Computational notebook: antibody Fv designs against an immunity protein 35 domain

A glutamate on a helix of the target, an acidic residue with greasy neighbours, was the most distinctive feature of the site studied here. The target was an immunity protein 35 domain-containing protein from Rhodobacterales, and the binder was an antibody Fv with a heavy chain (HC) and a light chain (LC). Every structure and every judgement of binding came from a computer model's assessment of the interface; nothing was measured at the bench.

Target sequence: MAEEQQTLTAEAIVDKAFDYFEKLVSRGKQLDGVLLEGLEPEDDGWIVSIGFNGRRYETSEPTSPSAMAALSGFGSKTTKTVREVRHFHLDKQGNFQRLT

Starting binder, HC then LC: VH: QVQLQESGPGLVQPSQSLSITCTVSGFPHTSITIHWVRQSPGKGLEWLGVIFRKGYVYYNAAFISRLSISKDNSKSQVFFKMNSLQTNDTAIYFCVRLIDDGYYGTYWGQGTLVTVSA VL: DVLMTQTPLSLPVSLGDQASISCRSSQTLDISNELYRLEWYLQKPGQSPKLLIYKADNRYSGVPDRFSGSGSGTDFTLKISRVEAADLGVYYCFQKVYVKITFGGGTKLEIK

The two are predicted to dock like this:
Amino acid sequence: MAEEQQTLTAEAIVDKAFDYFEKLVSRGKQLDGVLLEGLEPEDDGWIVSIGFNGRRYETSEPTSPSAMAALSGFGSKTTKTVREVRHFHLDKQGNFQRLT
Amino acid sequence: QVQLQESGPGLVQPSQSLSITCTVSGFPHTSITIHWVRQSPGKGLEWLGVIFRKGYVYYNAAFISRLSISKDNSKSQVFFKMNSLQTNDTAIYFCVRLIDDGYYGTYWGQGTLVTVSA
Amino acid sequence: DVLMTQTPLSLPVSLGDQASISCRSSQTLDISNELYRLEWYLQKPGQSPKLLIYKADNRYSGVPDRFSGSGSGTDFTLKISRVEAADLGVYYCFQKVYVKITFGGGTKLEIK
């Protein structure tokens, strides 16, 4: 009765956003580094930002200059990761509105 | 009824890793949200991070490079790991369950003291 | 981050006195309908904090009615109408409007 205007807690909103992340973004894939990046209010709900490690690639350039690297005459290979973020717009009841 | 119990190492040397297990009992569901908080004389209460119902995490930015939280729902356990401890990481560490699903109550574990000294 | 400023840091009282503790946030806590997820806790030595007040003004189950919370926006108050020995300890305000919890610095309620 008094619960008709009930608003979900921040934790519940985030849990629903992760449900939508699994349905719309990962879609059965096992994505790496999945983290909540932020939670922001808006007039009629929430924006939940979820980040993950996207594309990885190797580079030959030094990541840290040092006397030992200079003496060896060798650059080192490193793996770089690009963070990707998706913004889930939910209403106050946690219903999905849009993904950006 | 609902209980949270931390199990940790007590004494840790600098640069070593800290592992704490939080065991949850008395709750009707094994998929719960657990926060981690520590308390120290110099910094008071500090929020460290949270693991959500589905196992996703959100960390305090100051700790993100050295903190890992995970869980095993089949054992009702949440695992806290923090690397590269220094003496200013000496604190009482708590796992905490907050009101987030229509139950009224906030449950703190008893806390586990972790002392970091050479 | 939402900074929580709690005053006073120490509050000496006699038993039976009224006590009043203030908590101020750096941002309004009325952004959502779960809005005043402002809580008050009491911590006794050697114990974990125990919840007293949730949503700024709701007493948790089993908390005596001599405890009351009030306030809105950025300014919140905990009052104890008649301090008893069992009420001594450190009081904290917490905000939980966002996932990251932030805490007041504490108020030690102690005998004069």

Residues are numbered sequentially along each chain as shown, not by an antibody scheme. The glutamate is target E11. It shared its helix with V14, D15 and F18, and a neighbouring strand offered L35 and L36. In the starting model, the second heavy-chain loop, CDR-H2, did most of the work. HC F52 packed against target E11, V14 and L36, HC Y58 lay on L36, and HC Y59 on L35. HC Y56 packed on F18 and V34 and hydrogen-bonded to E22, while HC R53 and K54 formed salt bridges with D15 and D19. Each design below was compared with the best design so far.

1. HC F52W, in CDR-H2 of the starting binder. The substitution rendered the binder far less potent at binding the target, by the model's prediction, and the starting binder stayed the best design so far. F52 had packed on target E11, V14 and L36, a mostly greasy patch with one acid at its edge. With tryptophan there, the model could not settle on a placement it trusted, so no new contacts can be read. Tryptophan is also aromatic but considerably larger, and its bulk may have been too much for this spot.

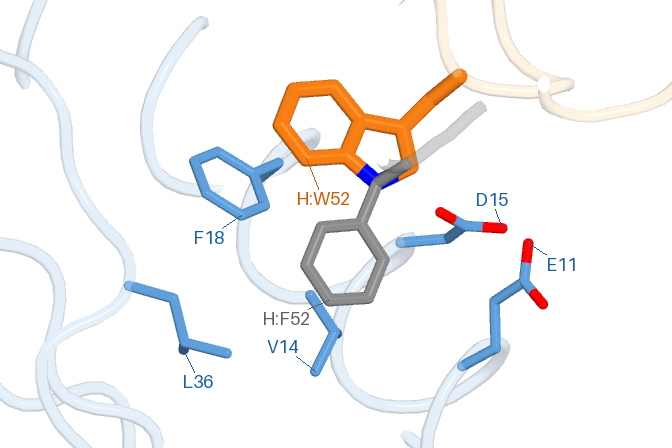
Close-up of HC F52W with target residues E11, V14, D15, F18 and L36; the old side chain is gray, the new one orange and the target's residues blue. Each close-up shows one of several predicted models, with close polar atoms joined by dashes; the text follows the consensus of the predictions, so the two can differ.

2. LC R37T, in CDR-L1 of the starting binder. Predicted consequence of the substitution: strengthened binding, by a clear margin, so this became the best design so far. The arginine had only grazed target T9, and the threonine that replaced it made no lasting contact at all. Elsewhere, LC V99 now packed on E11. Little was given up in removing a long, charged side chain that had been doing little, though the contacts do not prove that this was the cause.

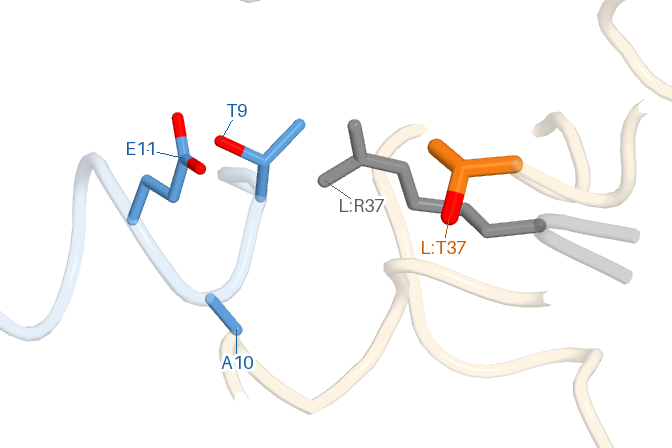
Close-up of LC R37T with target residues T9, A10 and E11.

3. HC Y58N, in CDR-H2 of the best design so far. Comment attached to the substitution: seems to hurt binding badly, as modelled, and the design was set aside. Y58 had packed its aromatic ring on target L36. Asparagine is smaller and polar, and the model gave no dependable pose with it. A likely reason is that a short polar side chain is a poor partner for leucine.

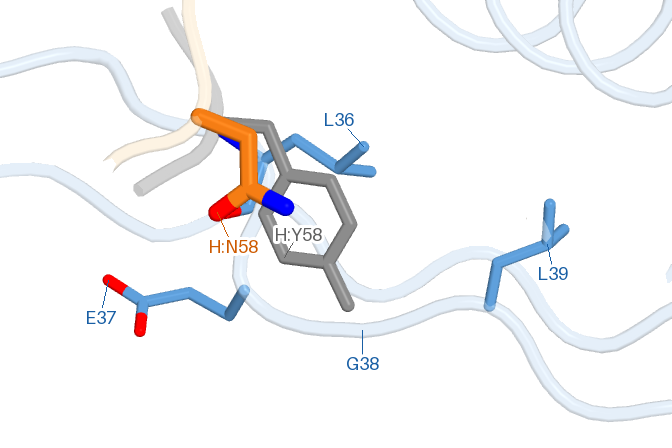
Close-up of HC Y58N with target residues L36, E37, G38 and L39.

4. HC Y58I, at the same position of the best design so far. The substitution rendered the binder far less potent at binding the target, again by prediction, and it was not kept. Isoleucine is greasy, so it might have been expected to suit L36 better than asparagine did. Even so, the predicted pose could not be trusted. Greasiness alone was apparently not enough here; isoleucine lacks the flat aromatic ring of tyrosine.

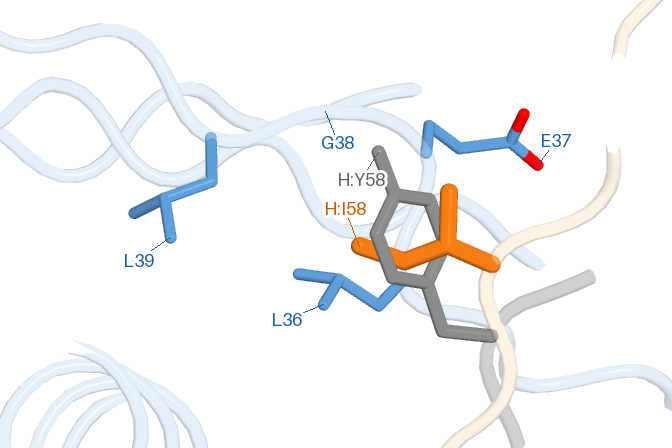
Close-up of HC Y58I with target residues L36, E37, G38 and L39.

5. HC F52Y, in CDR-H2 of the best design so far. Predicted consequence of the substitution: severely weakened binding, and the best design so far was unchanged. In that design F52 packed on target V14 and L36. Tyrosine differs from phenylalanine by a single hydroxyl group, yet the model lost its confident placement. One inference is that the added polar group was unwelcome against greasy V14 and L36.

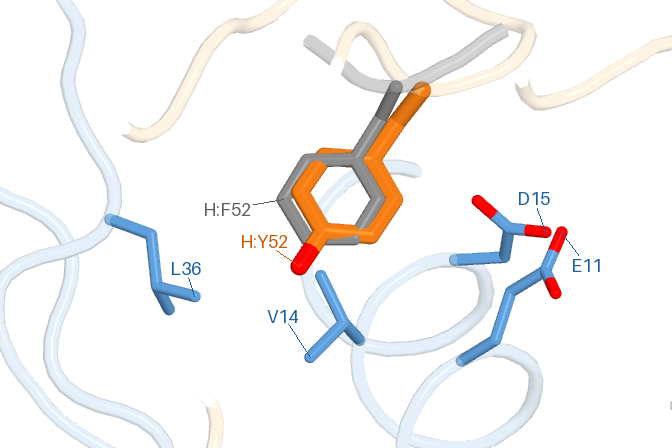
Close-up of HC F52Y with target residues E11, V14, D15 and L36.

6. HC F52N, at the same position of the best design so far. Comment attached to the substitution: seems to hurt binding badly, according to the model, and it was dropped. The phenylalanine's packing on V14 and L36 was replaced by a small polar side chain, and no reliable pose emerged. Asparagine probably offered too little greasy surface for these two residues.

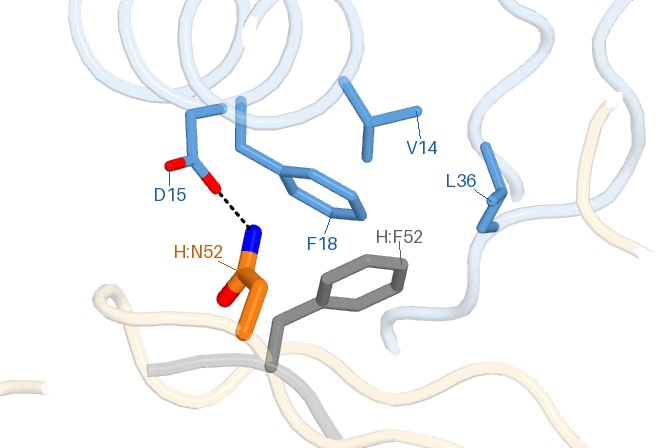
Close-up of HC F52N with target residues V14, D15, F18 and L36.

7. HC D101W, in CDR-H3 of the best design so far. The substitution rendered the binder less potent at binding the target, by prediction, and it was not carried forward. D101 had packed on target T9 and hydrogen-bonded to it. Tryptophan held no steady contact with the target, and LC V99 also lost its packing on E11. A large, mainly greasy side chain was probably a poor substitute for a compact acid beside a polar threonine.

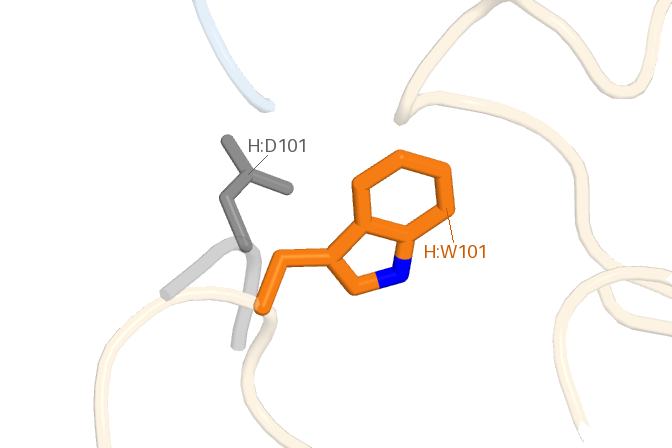
Close-up of HC D101W, with the old binder laid onto the new pose; no target residue is close enough to be drawn.

8. HC Y58F, in CDR-H2 of the best design so far. Predicted consequence of the substitution: preserved binding, with no meaningful difference either way, so the best design so far stayed in place. Phenylalanine keeps tyrosine's aromatic ring and drops its hydroxyl. Its contact with target L36 was thinner than the tyrosine's, but the design held its rank. Set beside the asparagine and isoleucine versions, this suggests that the ring mattered more than the hydroxyl.

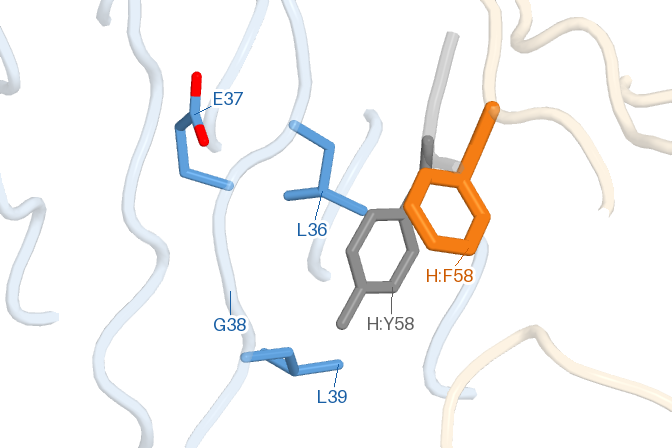
Close-up of HC Y58F with target residues L36, E37, G38 and L39.

9. HC D101R, in CDR-H3 of the best design so far. Comment attached to the substitution: seems to hurt binding, as predicted, and the design was rejected. The aspartate's hydrogen bond and packing on target T9 gave way to a glancing touch on L8 and T9. LC V99 again came away from E11, as it had with tryptophan at this position. Arginine reverses the charge and is much longer, and either change could have disturbed this small contact.

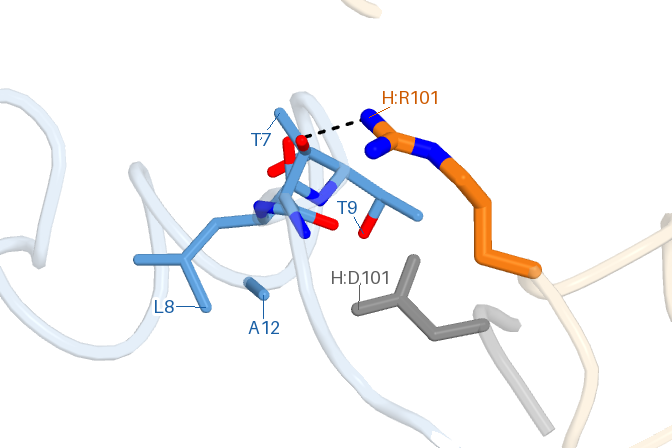
Close-up of HC D101R with target residues T7, L8, T9 and A12.

10. HC H35N, in CDR-H1 of the best design so far. The substitution rendered the binder less potent at binding the target, in the model's estimate, and it was not kept. H35 had hydrogen-bonded to target E11; asparagine, though also polar, made no steady contact. The binder shifted on the target. HC T33 gained a hydrogen bond to E11 and HC R53 a salt bridge with it, while HC K54 lost its salt bridge with E22 and LC V99 its packing on E11. The new contacts with E11 evidently did not make up the difference, and with so much moving at once, no single loss can be blamed.

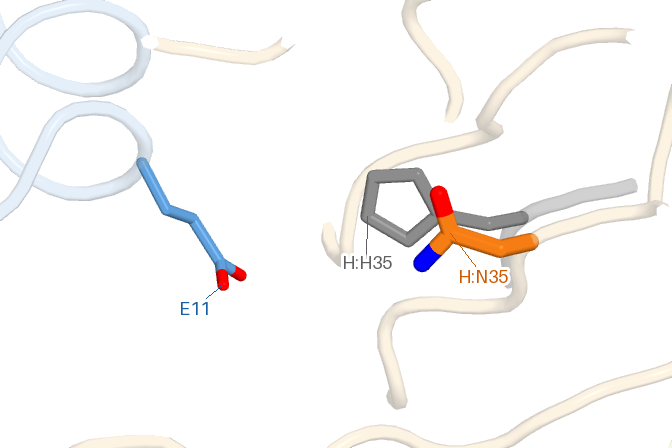
Close-up of HC H35N with target residue E11.

11. LC V99R, in CDR-L3 of the best design so far. Predicted consequence of the substitution: severely weakened binding, and the design was discarded. V99 had packed on target E11. A positive charge facing that glutamate might look attractive on paper, but the model found no pose it could stand behind. The contacts do not explain the failure; arginine's far greater length is one possible reason.

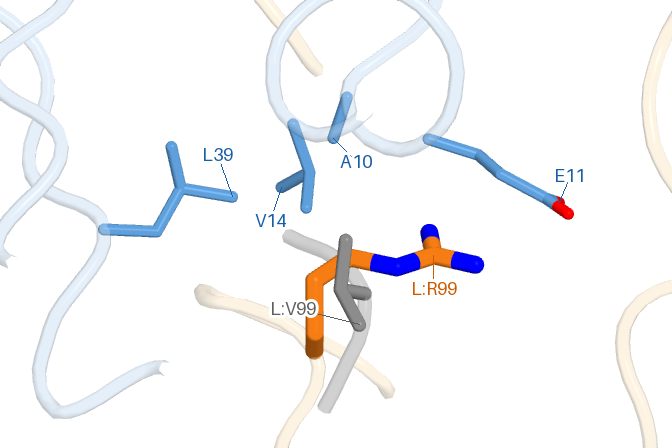
Close-up of LC V99R with target residues A10, E11, V14 and L39.

12. HC K54E, in CDR-H2 of the best design so far. Comment attached to the substitution: seems to hurt binding badly, by prediction, and it went no further. The lysine had formed salt bridges with two target acids, D19 and E22. Glutamate reversed the charge, and the confident pose disappeared. Repulsion between like charges is the natural inference.

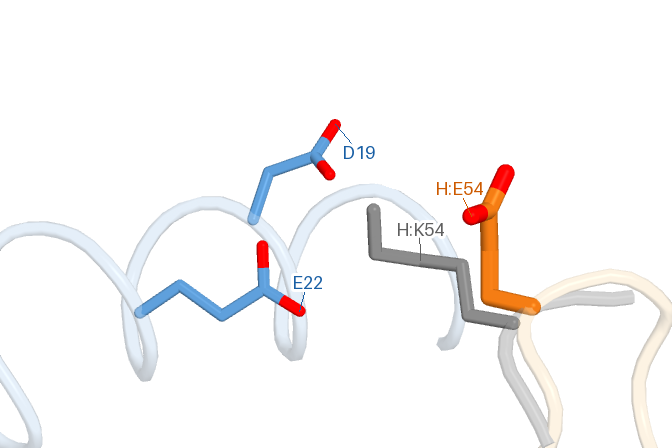
Close-up of HC K54E with target residues D19 and E22, the variant laid onto the earlier design's pose.

13. HC Y56K, in CDR-H2 of the best design so far. The substitution rendered the binder far less potent at binding the target, as modelled, and it was set aside. Y56 had packed on target F18, E22 and V34 and hydrogen-bonded to E22. Lysine could in principle have paired with E22, but no trustworthy pose resulted. The loss of an aromatic ring next to F18 may have outweighed any gain in charge.

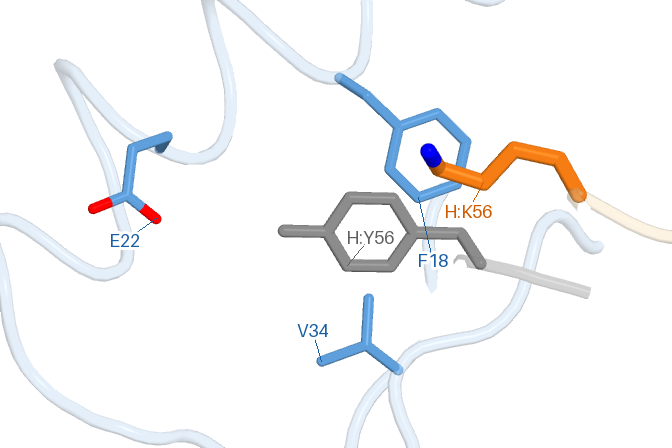
Close-up of HC Y56K with target residues F18, E22 and V34.

14. HC Y56D, at the same position of the best design so far. Predicted consequence of the substitution: severely weakened binding, so the best design so far remained. Aspartate replaced the ring that had rested on F18 and V34 with a short acid, close to another acid, E22. The model again had no confident placement. A negative charge was probably a poor fit for such surroundings.

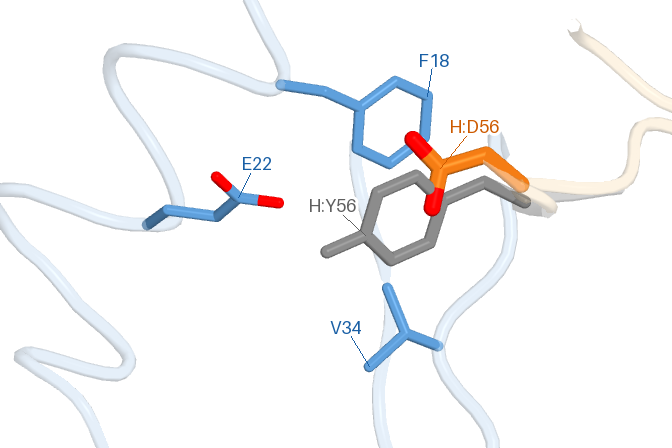
Close-up of HC Y56D with target residues F18, E22 and V34, the variant laid onto the earlier design's pose.

15. HC K54S, in CDR-H2 of the best design so far. Comment attached to the substitution: seems to hurt binding, in the model's view, and it was not adopted. Serine packed on target D19 and hydrogen-bonded to it, but the salt bridges to D19 and E22 were gone and the binder settled in a different pose. An uncharged side chain probably answers two acids less well than lysine does, although the change of pose blurs the comparison.

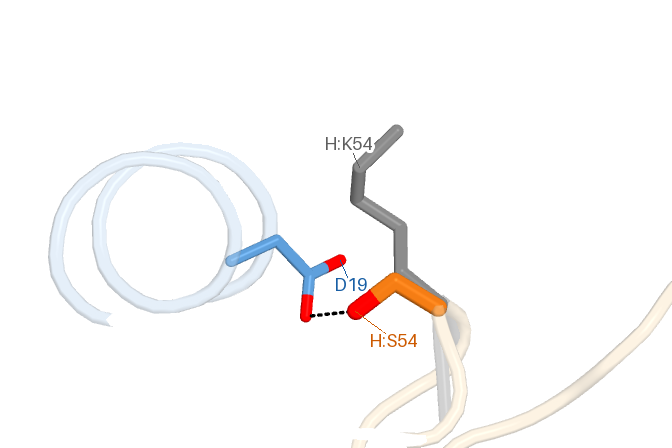
Close-up of HC K54S with target residue D19, the old binder laid onto the new pose.

16. LC V99H, in CDR-L3 of the best design so far. The substitution rendered the binder less potent at binding the target, by prediction, and it was left behind. Valine's packing on target E11 became a faint touch on A10, and the pose shifted. HC T33 and the backbone of HC R53 gained hydrogen bonds to E11, but HC F52 lost V14 and HC K54 lost both its salt bridges. Those losses may have counted for more than the gains.

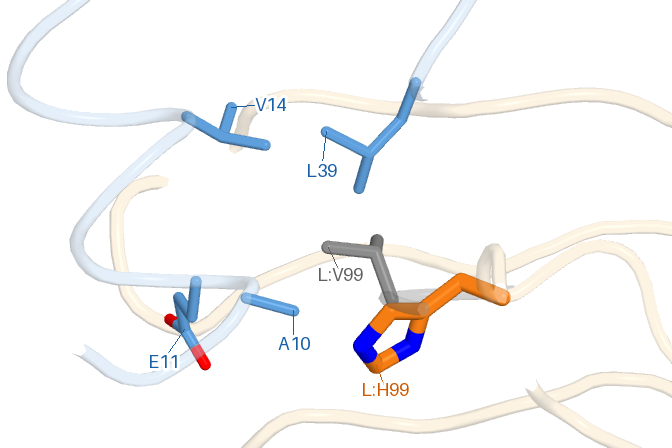
Close-up of LC V99H with target residues A10, E11, V14 and L39.

17. HC Y56H, in CDR-H2 of the best design so far. Predicted consequence of the substitution: greatly strengthened binding, and it became the new best design so far. Histidine kept packing on target F18 but gave up E22 and V34. The pose shifted: HC T33 and the backbone of HC R53 hydrogen-bonded to E11, and R53 also formed a salt bridge with it. HC K54 lost its salt bridges and LC V99 its packing on E11. Histidine's smaller ring may have allowed the shift while still covering F18. Similar gains at E11 had accompanied weaker designs, however, so those contacts alone do not account for the size of the improvement.

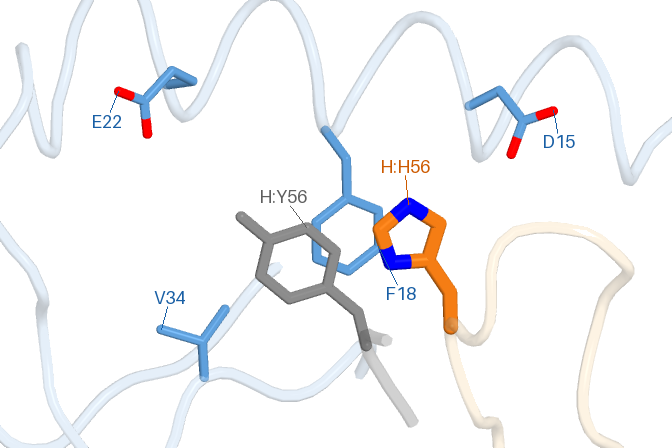
Close-up of HC Y56H with target residues D15, F18, E22 and V34.

The last design was the best overall, predicted to be far better than the starting binder. It carried two substitutions, LC R37T and HC Y56H, and the model was moderately confident of its interface.

Final binder, HC then LC: VH: QVQLQESGPGLVQPSQSLSITCTVSGFPHTSITIHWVRQSPGKGLEWLGVIFRKGHVYYNAAFISRLSISKDNSKSQVFFKMNSLQTNDTAIYFCVRLIDDGYYGTYWGQGTLVTVSA VL: DVLMTQTPLSLPVSLGDQASISCRSSQTLDISNELYTLEWYLQKPGQSPKLLIYKADNRYSGVPDRFSGSGSGTDFTLKISRVEAADLGVYYCFQKVYVKITFGGGTKLEIK

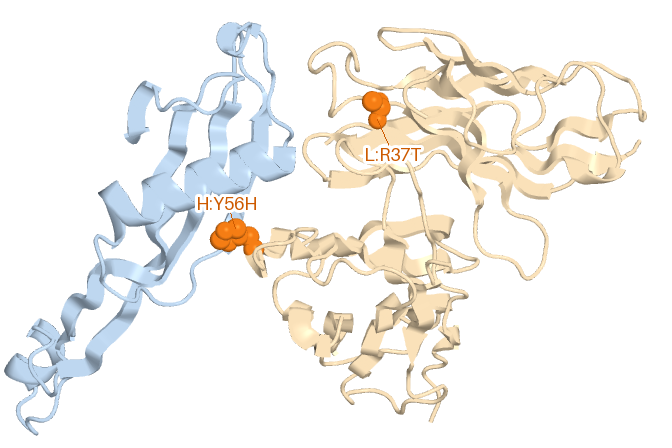
The whole final complex, with the target pale blue, the binder pale orange and the side chains that differ from the start shown as orange spheres.

What the predictions favored was a binder with a well-fitted CDR-H2. Position 52 of the HC called for phenylalanine against E11 and V14; larger, hydroxylated and small polar replacements all failed. Position 58 called for an aromatic ring over the strand around L36, where tyrosine and phenylalanine ranked alike, while asparagine and isoleucine did not hold. Position 56 favored histidine over tyrosine beside F18, and both charged replacements, lysine and aspartate, did badly.

The target's acids favored positive charge nearby. In the final model HC R53 bridged to E11, though that residue was never varied. HC K54 was best left as lysine: glutamate failed outright and serine ranked lower, even though the lysine finally lay against D15 rather than bridging to D19 and E22. HC D100 sat close to E11 with the same charge, a possible weakness that was never tested.

Around these, the predictions favored keeping HC H35, HC D101 beside T9, and a compact valine at LC 99, where arginine and histidine both ranked lower. LC I31, L35 and Y98 covered a greasy patch of A10, L39, P41 and W46 in the final model, but they too went untested. The main things to avoid were negative charge facing the target's acids, polar or bulky replacements at HC 52, and loss of the aromatic ring at HC 56 or 58. A new contact with E11 was not, by itself, a sign of a better design.